The target is the ribonuclease VapC from Alphaproteobacteria.

Target sequence: MIAIDTNIVVRLLTRDEAQWARAHALVRDNEVFVASTVVLEADWVLRSVHRYARQEIVRALEMFSRLPRVRFQEPERVAAALQMAGEGVDLADALHLAAADGCEALVTFDRRFARLAAGARPPVREP

Starting minibinder sequence: MKRLERLIKKLEKELEEEKEKNGGKNTPKMEKIHFSIFFLEMLKMNGYSDEEILEKYKKYIKENQ

Structure prediction before any mutation:
Amino acid sequence: MIAIDTNIVVRLLTRDEAQWARAHALVRDNEVFVASTVVLEADWVLRSVHRYARQEIVRALEMFSRLPRVRFQEPERVAAALQMAGEGVDLADALHLAAADGCEALVTFDRRFARLAAGARPPVREP
Amino acid sequence: MKRLERLIKKLEKELEEEKEKNGGKNTPKMEKIHFSIFFLEMLKMNGYSDEEILEKYKKYIKENQ
Repeated sequence: MIAIDTNIVVRLLTRDEAQWARAHALVRDNEVFVASTVVLEADWVLRSVHRYARQEIVRALEMFSRLPRVRFQEPERVAAALQMAGEGVDLADALHLAAADGCEALVTFDRRFARLAAGARPPVREP
Repeated sequence: MKRLERLIKKLEKELEEEKEKNGGKNTPKMEKIHFSIFFLEMLKMNGYSDEEILEKYKKYIKENQ
């Protein structure tokens, strides 16, 4: 098993024929590990550099996670975050909430996030 | 339904059939179908035309057999 960084993930998702072919060969020939920090960074790069919409990023990461030779760190938490992001929560916020499992609450200044995450566990609340 | 959409739907159906045939276990055939669907969908998302995608897919399949 090898770990891949954000640049490999982004090249698989944004499709440049030369770069994609090399990244594809890594996943074809290896089981690959994707850290949660790489998922978080890939979201930022795809949104900020490549101007993808949230729904496009969620779909791309979901499809990538379904590849048999791809292993996400804490895959149930990432899946829950992707599902919440598909419902309108920013993916970074959803990842933070998934990582807060077992905490009393996730405290935020973001009123929109707290409203969208109403009923989530742990509770998302303002200070 | 456009030719690309029919191809993706066919591949998704083949994937489900292979899953059922093998009790949900991953097989080399399933891995190839997964990558084929992923390849097609990423090209769609990145703005290639259906015709460009179908041509690239033909080449991809030929080179990876």

All structures and binding effects described here are predicted by computation, not measured in a laboratory.

## Mutant 1

Q: How would leucine in place of Asn26, with aspartate in place of both Glu31 and Phe39, change the binder's interaction with the target?

A: It would strengthen it greatly, by prediction, making this the template for further mutations. Leu26 keeps the contact with target Pro68. Asp31 leaves that proline but forms a salt bridge with target Arg69. Where Phe39 only rests against target Trp20, Asp39 also hydrogen-bonds to it and pairs with target Arg15. Complementary charges probably help, though no mutation is tested alone.

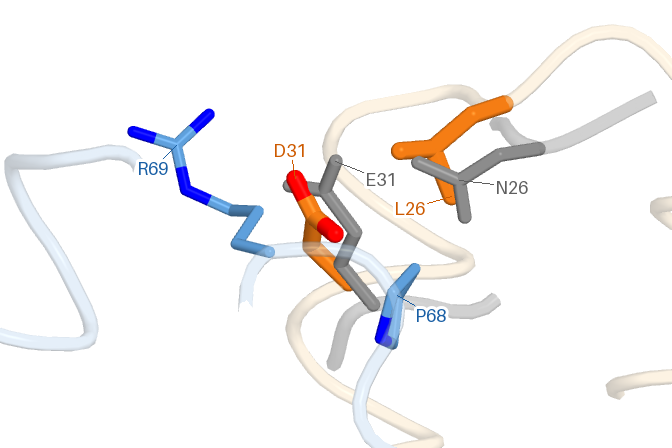
Binder Asp31 and Leu26 near target Pro68 and Arg69, with old side chains gray, new ones orange and target residues blue. Each close-up shows one of several predicted models, with close polar atoms joined by dashes; the text follows the consensus of the predictions, so the two can differ.

## Mutant 2

Q: Is it harmful or helpful to put glutamate in place of Phe38, aspartate in place of Glu41 and lysine in place of Leu43?

A: Very harmful, apparently: no reliable complex is predicted, and the template stays. Its Phe38 nestles among target Leu13, Met63, Phe64 and Leu67, where burying a charge should be costly. Disturbing the contacts of Glu41 with target Arg59 and Leu43 with target Arg15 could also contribute.

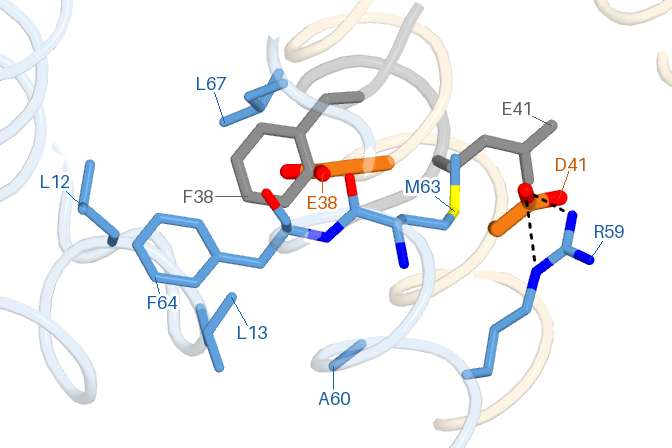
Binder Glu38 and Asp41 with target Leu13, Arg59, Met63, Phe64 and Leu67.

## Mutant 3

Q: Does phenylalanine in place of both Leu26 and Tyr60, with proline in place of Glu41, strengthen the binder's hold?

A: No, predicted binding stays roughly where it was, and the template is kept. Phe26 still touches target Pro68. Pro41 gives up the salt bridge to target Arg59, while Phe60 keeps its ring against target Trp20 and His24 without the hydrogen bond to the latter. Those polar links may be dispensable, unless the mutations offset one another.

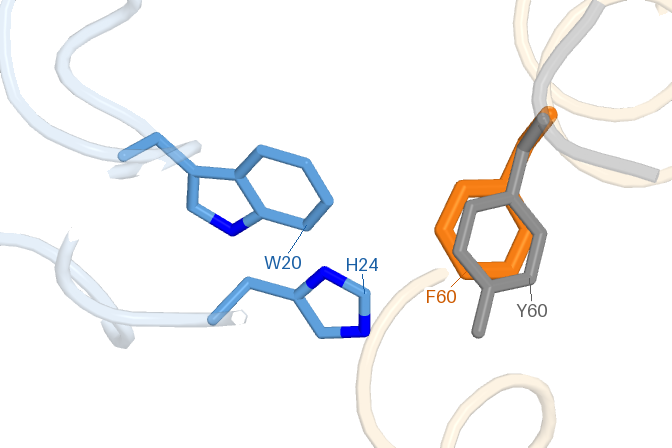
Phenylalanine in place of binder Tyr60, beside target Trp20 and His24.

## Mutant 4

Q: Tell me whether affinity rises or falls with leucine in place of Phe35, isoleucine in place of Met45 and phenylalanine in place of Asn64.

A: Predicted affinity rises, and this becomes the template. Leu35 keeps target Leu67, exchanging target Leu12, Trp20 and His24 for Arg28. Ile45 retains methionine's neighbors. In the third helix, the binder's Asn64 only grazes the target, whereas its new Phe64 lies against target Trp20 and Ala21, a plausible source of the gain.

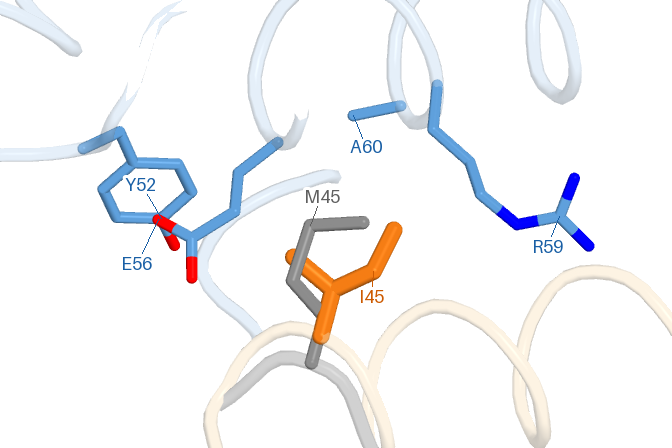
Isoleucine in place of binder Met45, near target Tyr52, Glu56, Arg59 and Ala60.

## Mutant 5

Q: How would tyrosine in place of Leu35 change the interaction?

A: The model says it would weaken it, so leucine stays. Tyrosine keeps target Arg28 and Leu67 and adds a hydrogen bond to the backbone of target Val27. However, binder Asp31, Asp39 and Tyr60 lose packing, suggesting that the larger ring unsettles the surrounding fit.

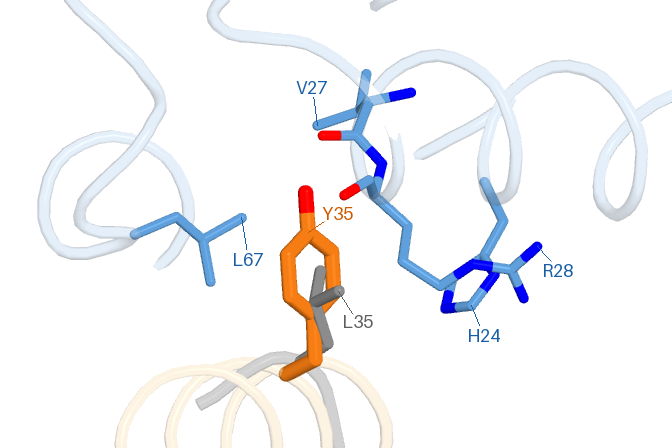
Binder Tyr35 among target His24, Val27, Arg28 and Leu67.

## Mutant 6

Q: Is glutamine in place of Leu43 harmful or helpful?

A: Harmful, the prediction suggests, and it is dropped. Both side chains touch target Arg15, but now binder Lys56 lies near that like charge, and binder Phe64 leaves target Trp20 and Ala21. The cost may come from these indirect shifts.

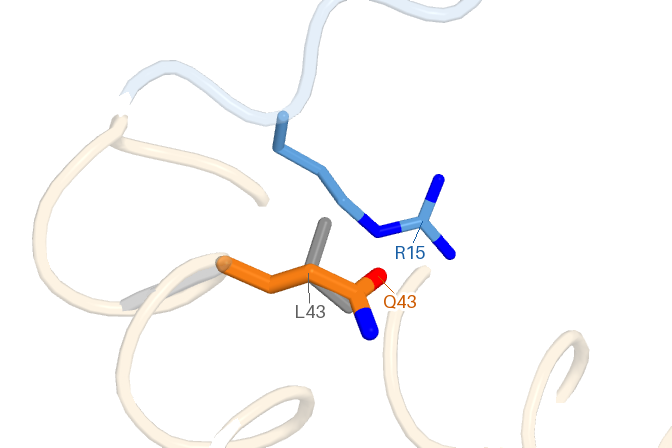
Glutamine in place of binder Leu43, beside target Arg15.

## Mutant 7

Q: Does lysine in place of Leu35, with glutamate in place of both Phe38 and Ile45, tighten binding?

A: No, predicted binding gets far weaker, with no dependable arrangement of the two proteins. The template stands. Charges replace nonpolar side chains that cover target Leu67, Met63 and Ala60. Lys35 may also be repelled by target Arg28, and Glu45 by target Glu56.

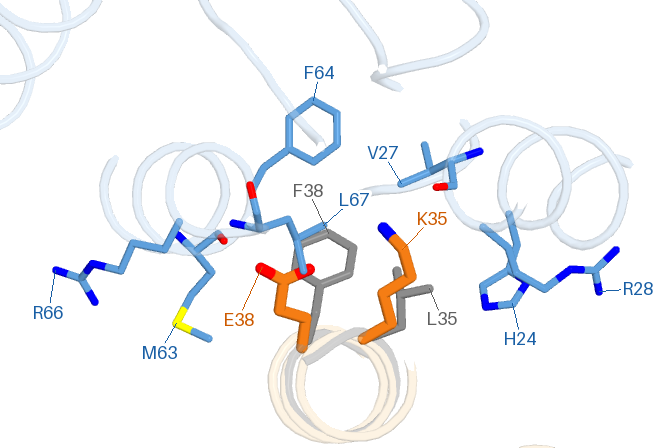
Binder Glu38 and Lys35, laid onto the template's pose, near target Arg28, Met63, Phe64 and Leu67.

## Mutant 8

Q: Tell me whether affinity is gained or lost with tyrosine in place of His34, leucine in place of Asp39 and glutamate in place of Asn46.

A: Much predicted affinity is lost, so none is kept. Tyr34 still meets target Pro68, but Leu39 cannot form the salt bridge with target Arg15. Glu46 preserves a hydrogen bond to target Tyr52 and loses the one to the backbone of target Leu13, as expected when a carboxylate replaces an amide donor.

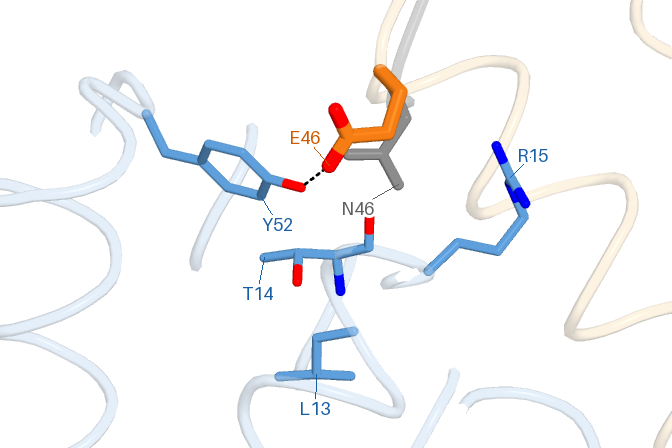
Binder Glu46 near target Leu13, Thr14, Arg15 and Tyr52.

## Mutant 9

Q: How would isoleucine in place of Leu43 alter the interaction?

A: It would be expected to weaken it, and leucine remains. Isoleucine still touches target Arg15, but binder Asp39 trades its salt bridge with that arginine for a hydrogen bond to target His24. Shape seems to matter here, beyond hydrophobicity.

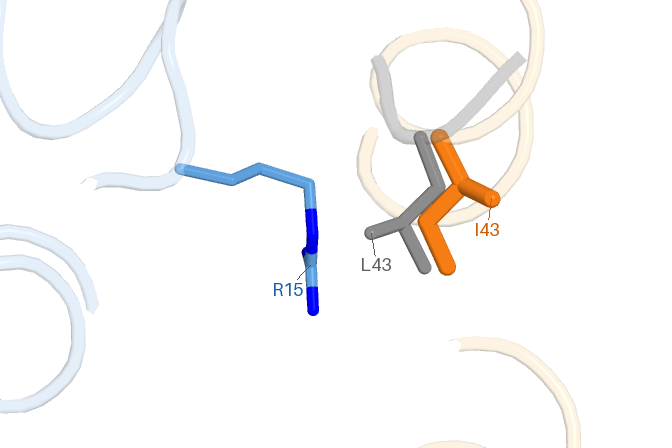
Isoleucine in place of binder Leu43, next to target Arg15.

## Mutant 10

Q: Is the combination of isoleucine in place of Phe38, lysine in place of Asp39 and tryptophan in place of Ile45 harmful or helpful?

A: Severely harmful, apparently, with no convincing complex predicted. The template is unchanged. Isoleucine may underfill the hydrophobic site, lysine puts positive charge where aspartate pairs with target Arg15, and tryptophan may crowd target Ala60. These possibilities cannot be separated.

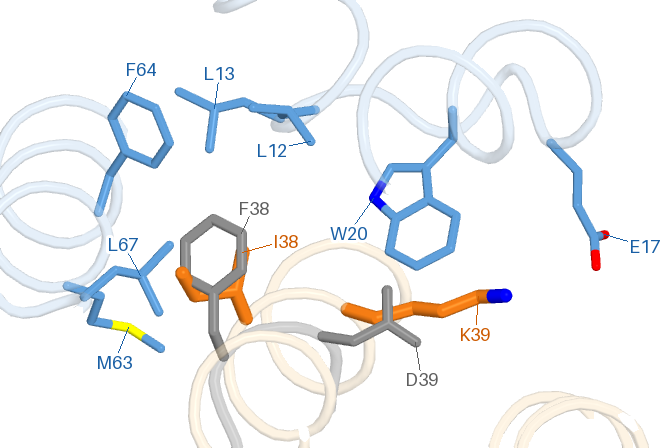
Binder Ile38 and Lys39 with target Leu13, Trp20, Met63, Phe64 and Leu67.

## Mutant 11

Q: Do serine in place of Glu41 and phenylalanine in place of both Asn46 and Tyr60 strengthen the hold?

A: No, modelled binding weakens, and the mutant is set aside. Phe46 finds nonpolar contacts but sacrifices asparagine's hydrogen bonds to target Leu13 and Tyr52. Ser41 loses target Arg59, Phe60 loses its hydrogen bond to target His24, and binder Asp39 parts from target Arg15. Mutant 3 tolerates similar losses at 41 and 60, which casts suspicion on Phe46.

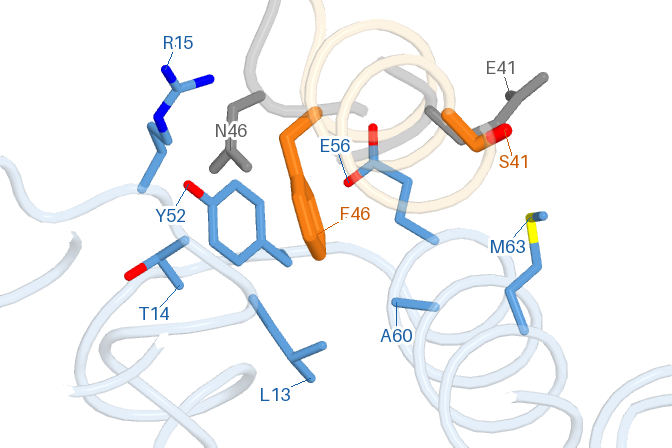
Binder Phe46 and Ser41 near target Leu13, Tyr52, Glu56 and Met63.

## Mutant 12

Q: Tell me whether the mutant with tyrosine in place of Ile37 gains or loses affinity.

A: It loses predicted affinity, so isoleucine is retained. Either residue only brushes target Met63, and the contacts do not explain the decline.

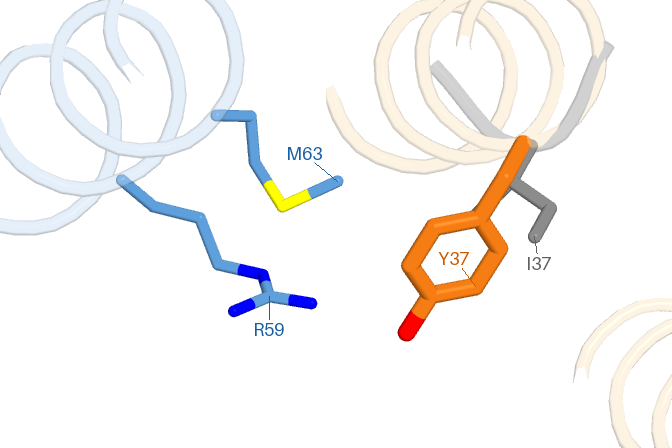
Binder Tyr37 near target Arg59 and Met63.

## Mutant 13

Q: How would tryptophan in place of Phe38, glutamine in place of Tyr60 and leucine in place of the binder's Phe64 change the interaction?

A: They would weaken it sharply in the model, and are discarded. Trp38 stays in the hydrophobic site, swapping target Leu13 for Leu12. Gln60 only skims the target, Leu64 makes no lasting contact, and binder Lys56 loses its salt bridge with target Glu17. Without those two rings, the third helix seems to lose its grip around target Trp20.

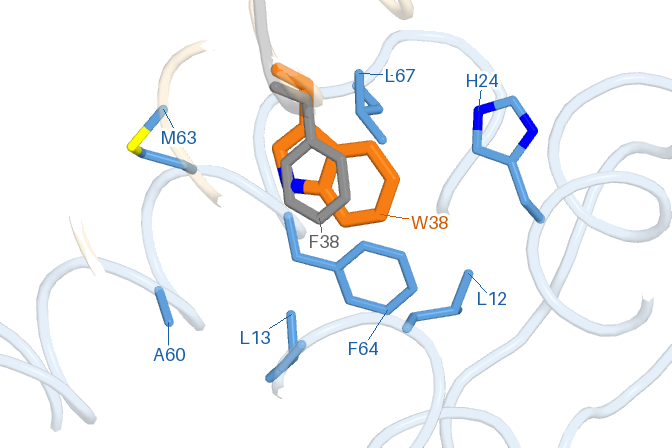
Binder Trp38 among target Leu12, Leu13, Met63, Phe64 and Leu67.

## Mutant 14

Q: Is it harmful or helpful to put glutamate in place of Asp31, phenylalanine in place of Asp39 and asparagine in place of the binder's Phe64?

A: Harmful, by prediction, so these starting residues are not restored. Glu31 pairs with target Arg69 and Asn64 hydrogen-bonds to target Arg28. That apparently fails to repay the lost salt bridge from position 39 to target Arg15 and the lost ring against target Trp20 and Ala21.

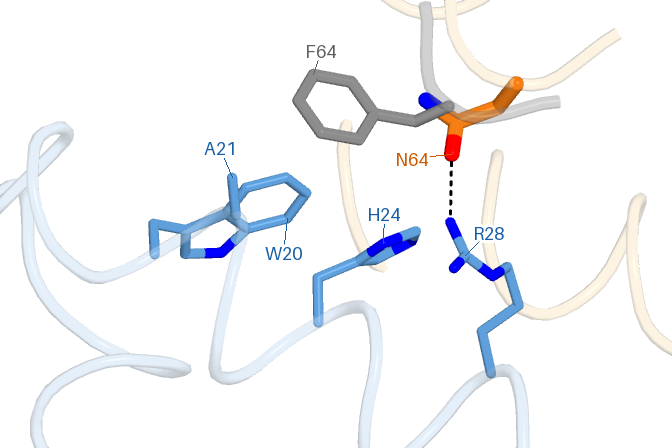
Binder Asn64 near target Trp20, Ala21, His24 and Arg28.

## Mutant 15

Q: Does the binder hold more firmly with isoleucine in place of Leu43, leucine in place of Asn46 and threonine in place of Tyr60?

A: No, computed binding is much weaker, and the template stays. Ile43, already unfavorable alone, still touches target Arg15. Leu46 meets target Tyr52 but cannot reproduce asparagine's hydrogen bonds. Thr60 bonds to target Arg15 instead of covering target Trp20 and His24, and binder Lys56 loses target Glu17.

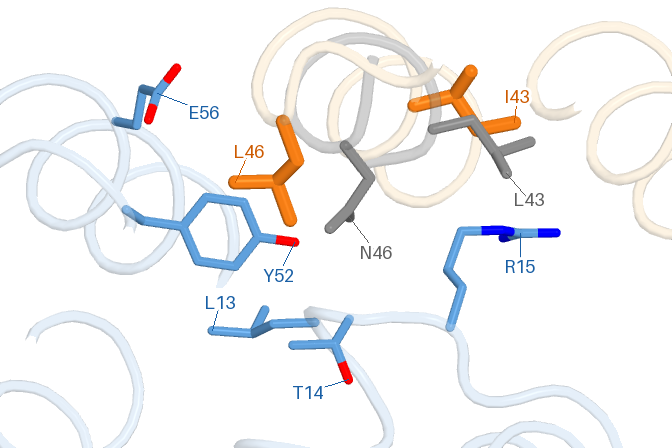
Binder Leu46 and Ile43 near target Leu13, Thr14, Arg15 and Tyr52.

## Mutant 16

Q: Tell me whether affinity rises or falls with isoleucine in place of Leu35, aspartate in place of Glu41 and leucine in place of Tyr48.

A: Predicted affinity falls steeply, and none carries forward. Ile35 loses target Leu67, the shorter Asp41 misses target Arg59, and loop residue 48 loses its faint touch on target Arg15. Binder Asp39 also separates from that arginine, so the damage may be cumulative.

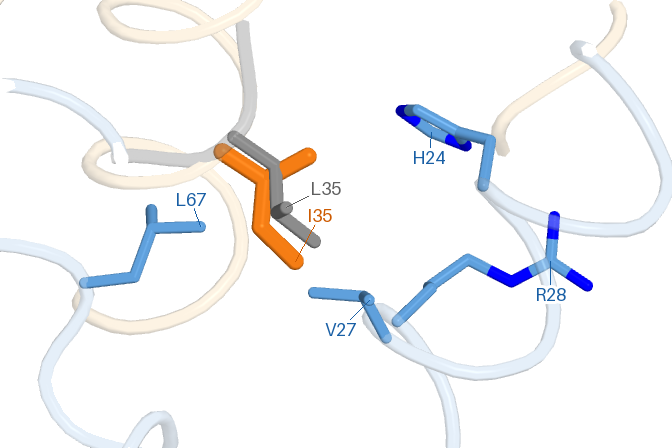
Binder Ile35 near target His24, Val27, Arg28 and Leu67.

## Mutant 17

Q: How would phenylalanine in place of Glu41 affect the interaction?

A: It would weaken it, according to the model, so glutamate stays. The ring touches target Arg59 and Met63 but forms no salt bridge. Since Mutant 3 loses that bridge without a net cost, bulk may also play a part.

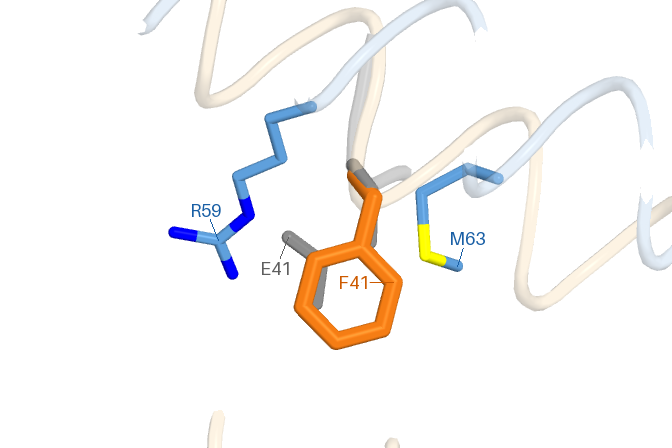
Binder Phe41 beside target Arg59 and Met63.

## Mutant 18

Q: Is glutamine in place of Asn46 harmful or helpful?

A: Harmful, the calculation suggests, and asparagine is kept. The longer amide still bonds to the backbone of target Leu13 but no longer to target Tyr52, and binder Asp39 loses target Arg15. Asparagine's length appears suited to reaching both hydrogen-bond partners.

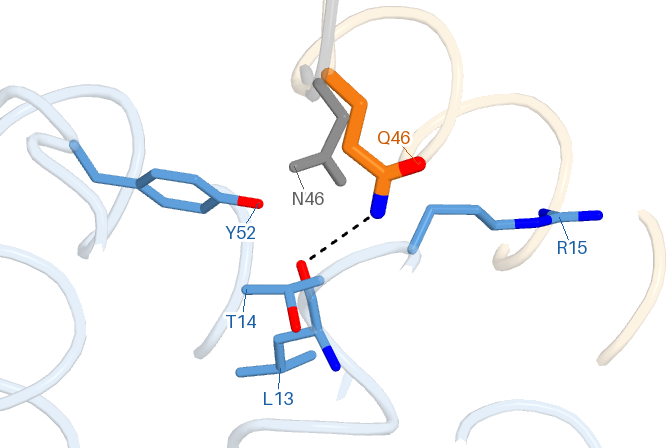
Binder Gln46 near target Leu13, Thr14, Arg15 and Tyr52.

## Mutant 19

Q: Does histidine in place of Tyr57 strengthen the binder's hold?

A: Yes, predicted binding strengthens, and this becomes the template. Neither residue makes lasting contact with the target, so the effect is presumably indirect. Target His24 gains packing from binder Leu35 and a backbone hydrogen bond with binder Phe64, while losing its hydrogen bond to binder Tyr60.

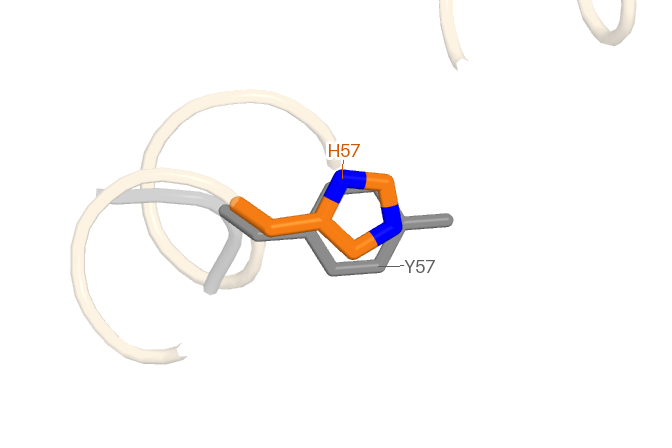
Histidine in place of binder Tyr57, with no target residue close enough to draw.

## What the target wants

The best design combines the mutations of Mutants 1, 4 and 19, and is predicted to bind far better than the starting binder.

Final sequence: MKRLERLIKKLEKELEEEKEKNGGKLTPKMDKIHLSIFDLEMLKINGYSDEEILEKHKKYIKEFQ

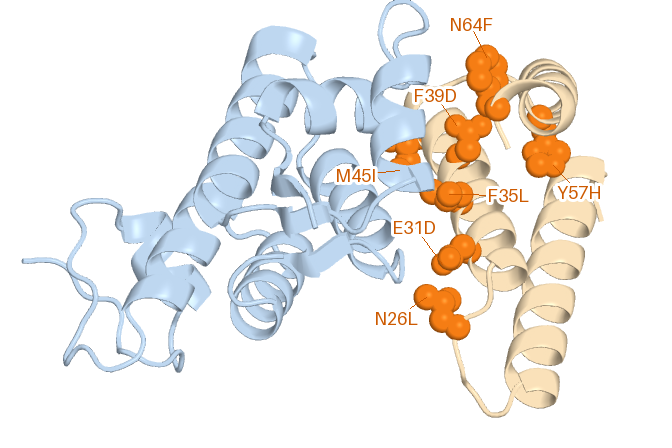
The final complex, with the target pale blue, the binder pale orange and side chains that differ from the start as orange spheres.

The predictions favor a nonpolar center on the binder's second helix. Phe38 and Met42 cover the patch around target Leu13 and Met63, flanked by Leu35 and Ile45. On the third helix, they favor aromatic rings at 60 and 64 against target Trp20.

Around this center, the favored design matches charges: binder Asp39 with target Arg15, Glu41 with target Arg59, Lys56 with target Glu17, and Asp31 near target Arg69. It keeps leucine at 43, the short amide of Asn46 between target Tyr52 and the Leu13 backbone, and histidine at 57, away from the interface.

The predictions argue against charges in the nonpolar center, extra bulk at 35, 37 or 41, and removing the third helix's rings. Even conservative swaps at 43 and 46 lower predicted affinity, and they can cost Asp39 its salt bridge.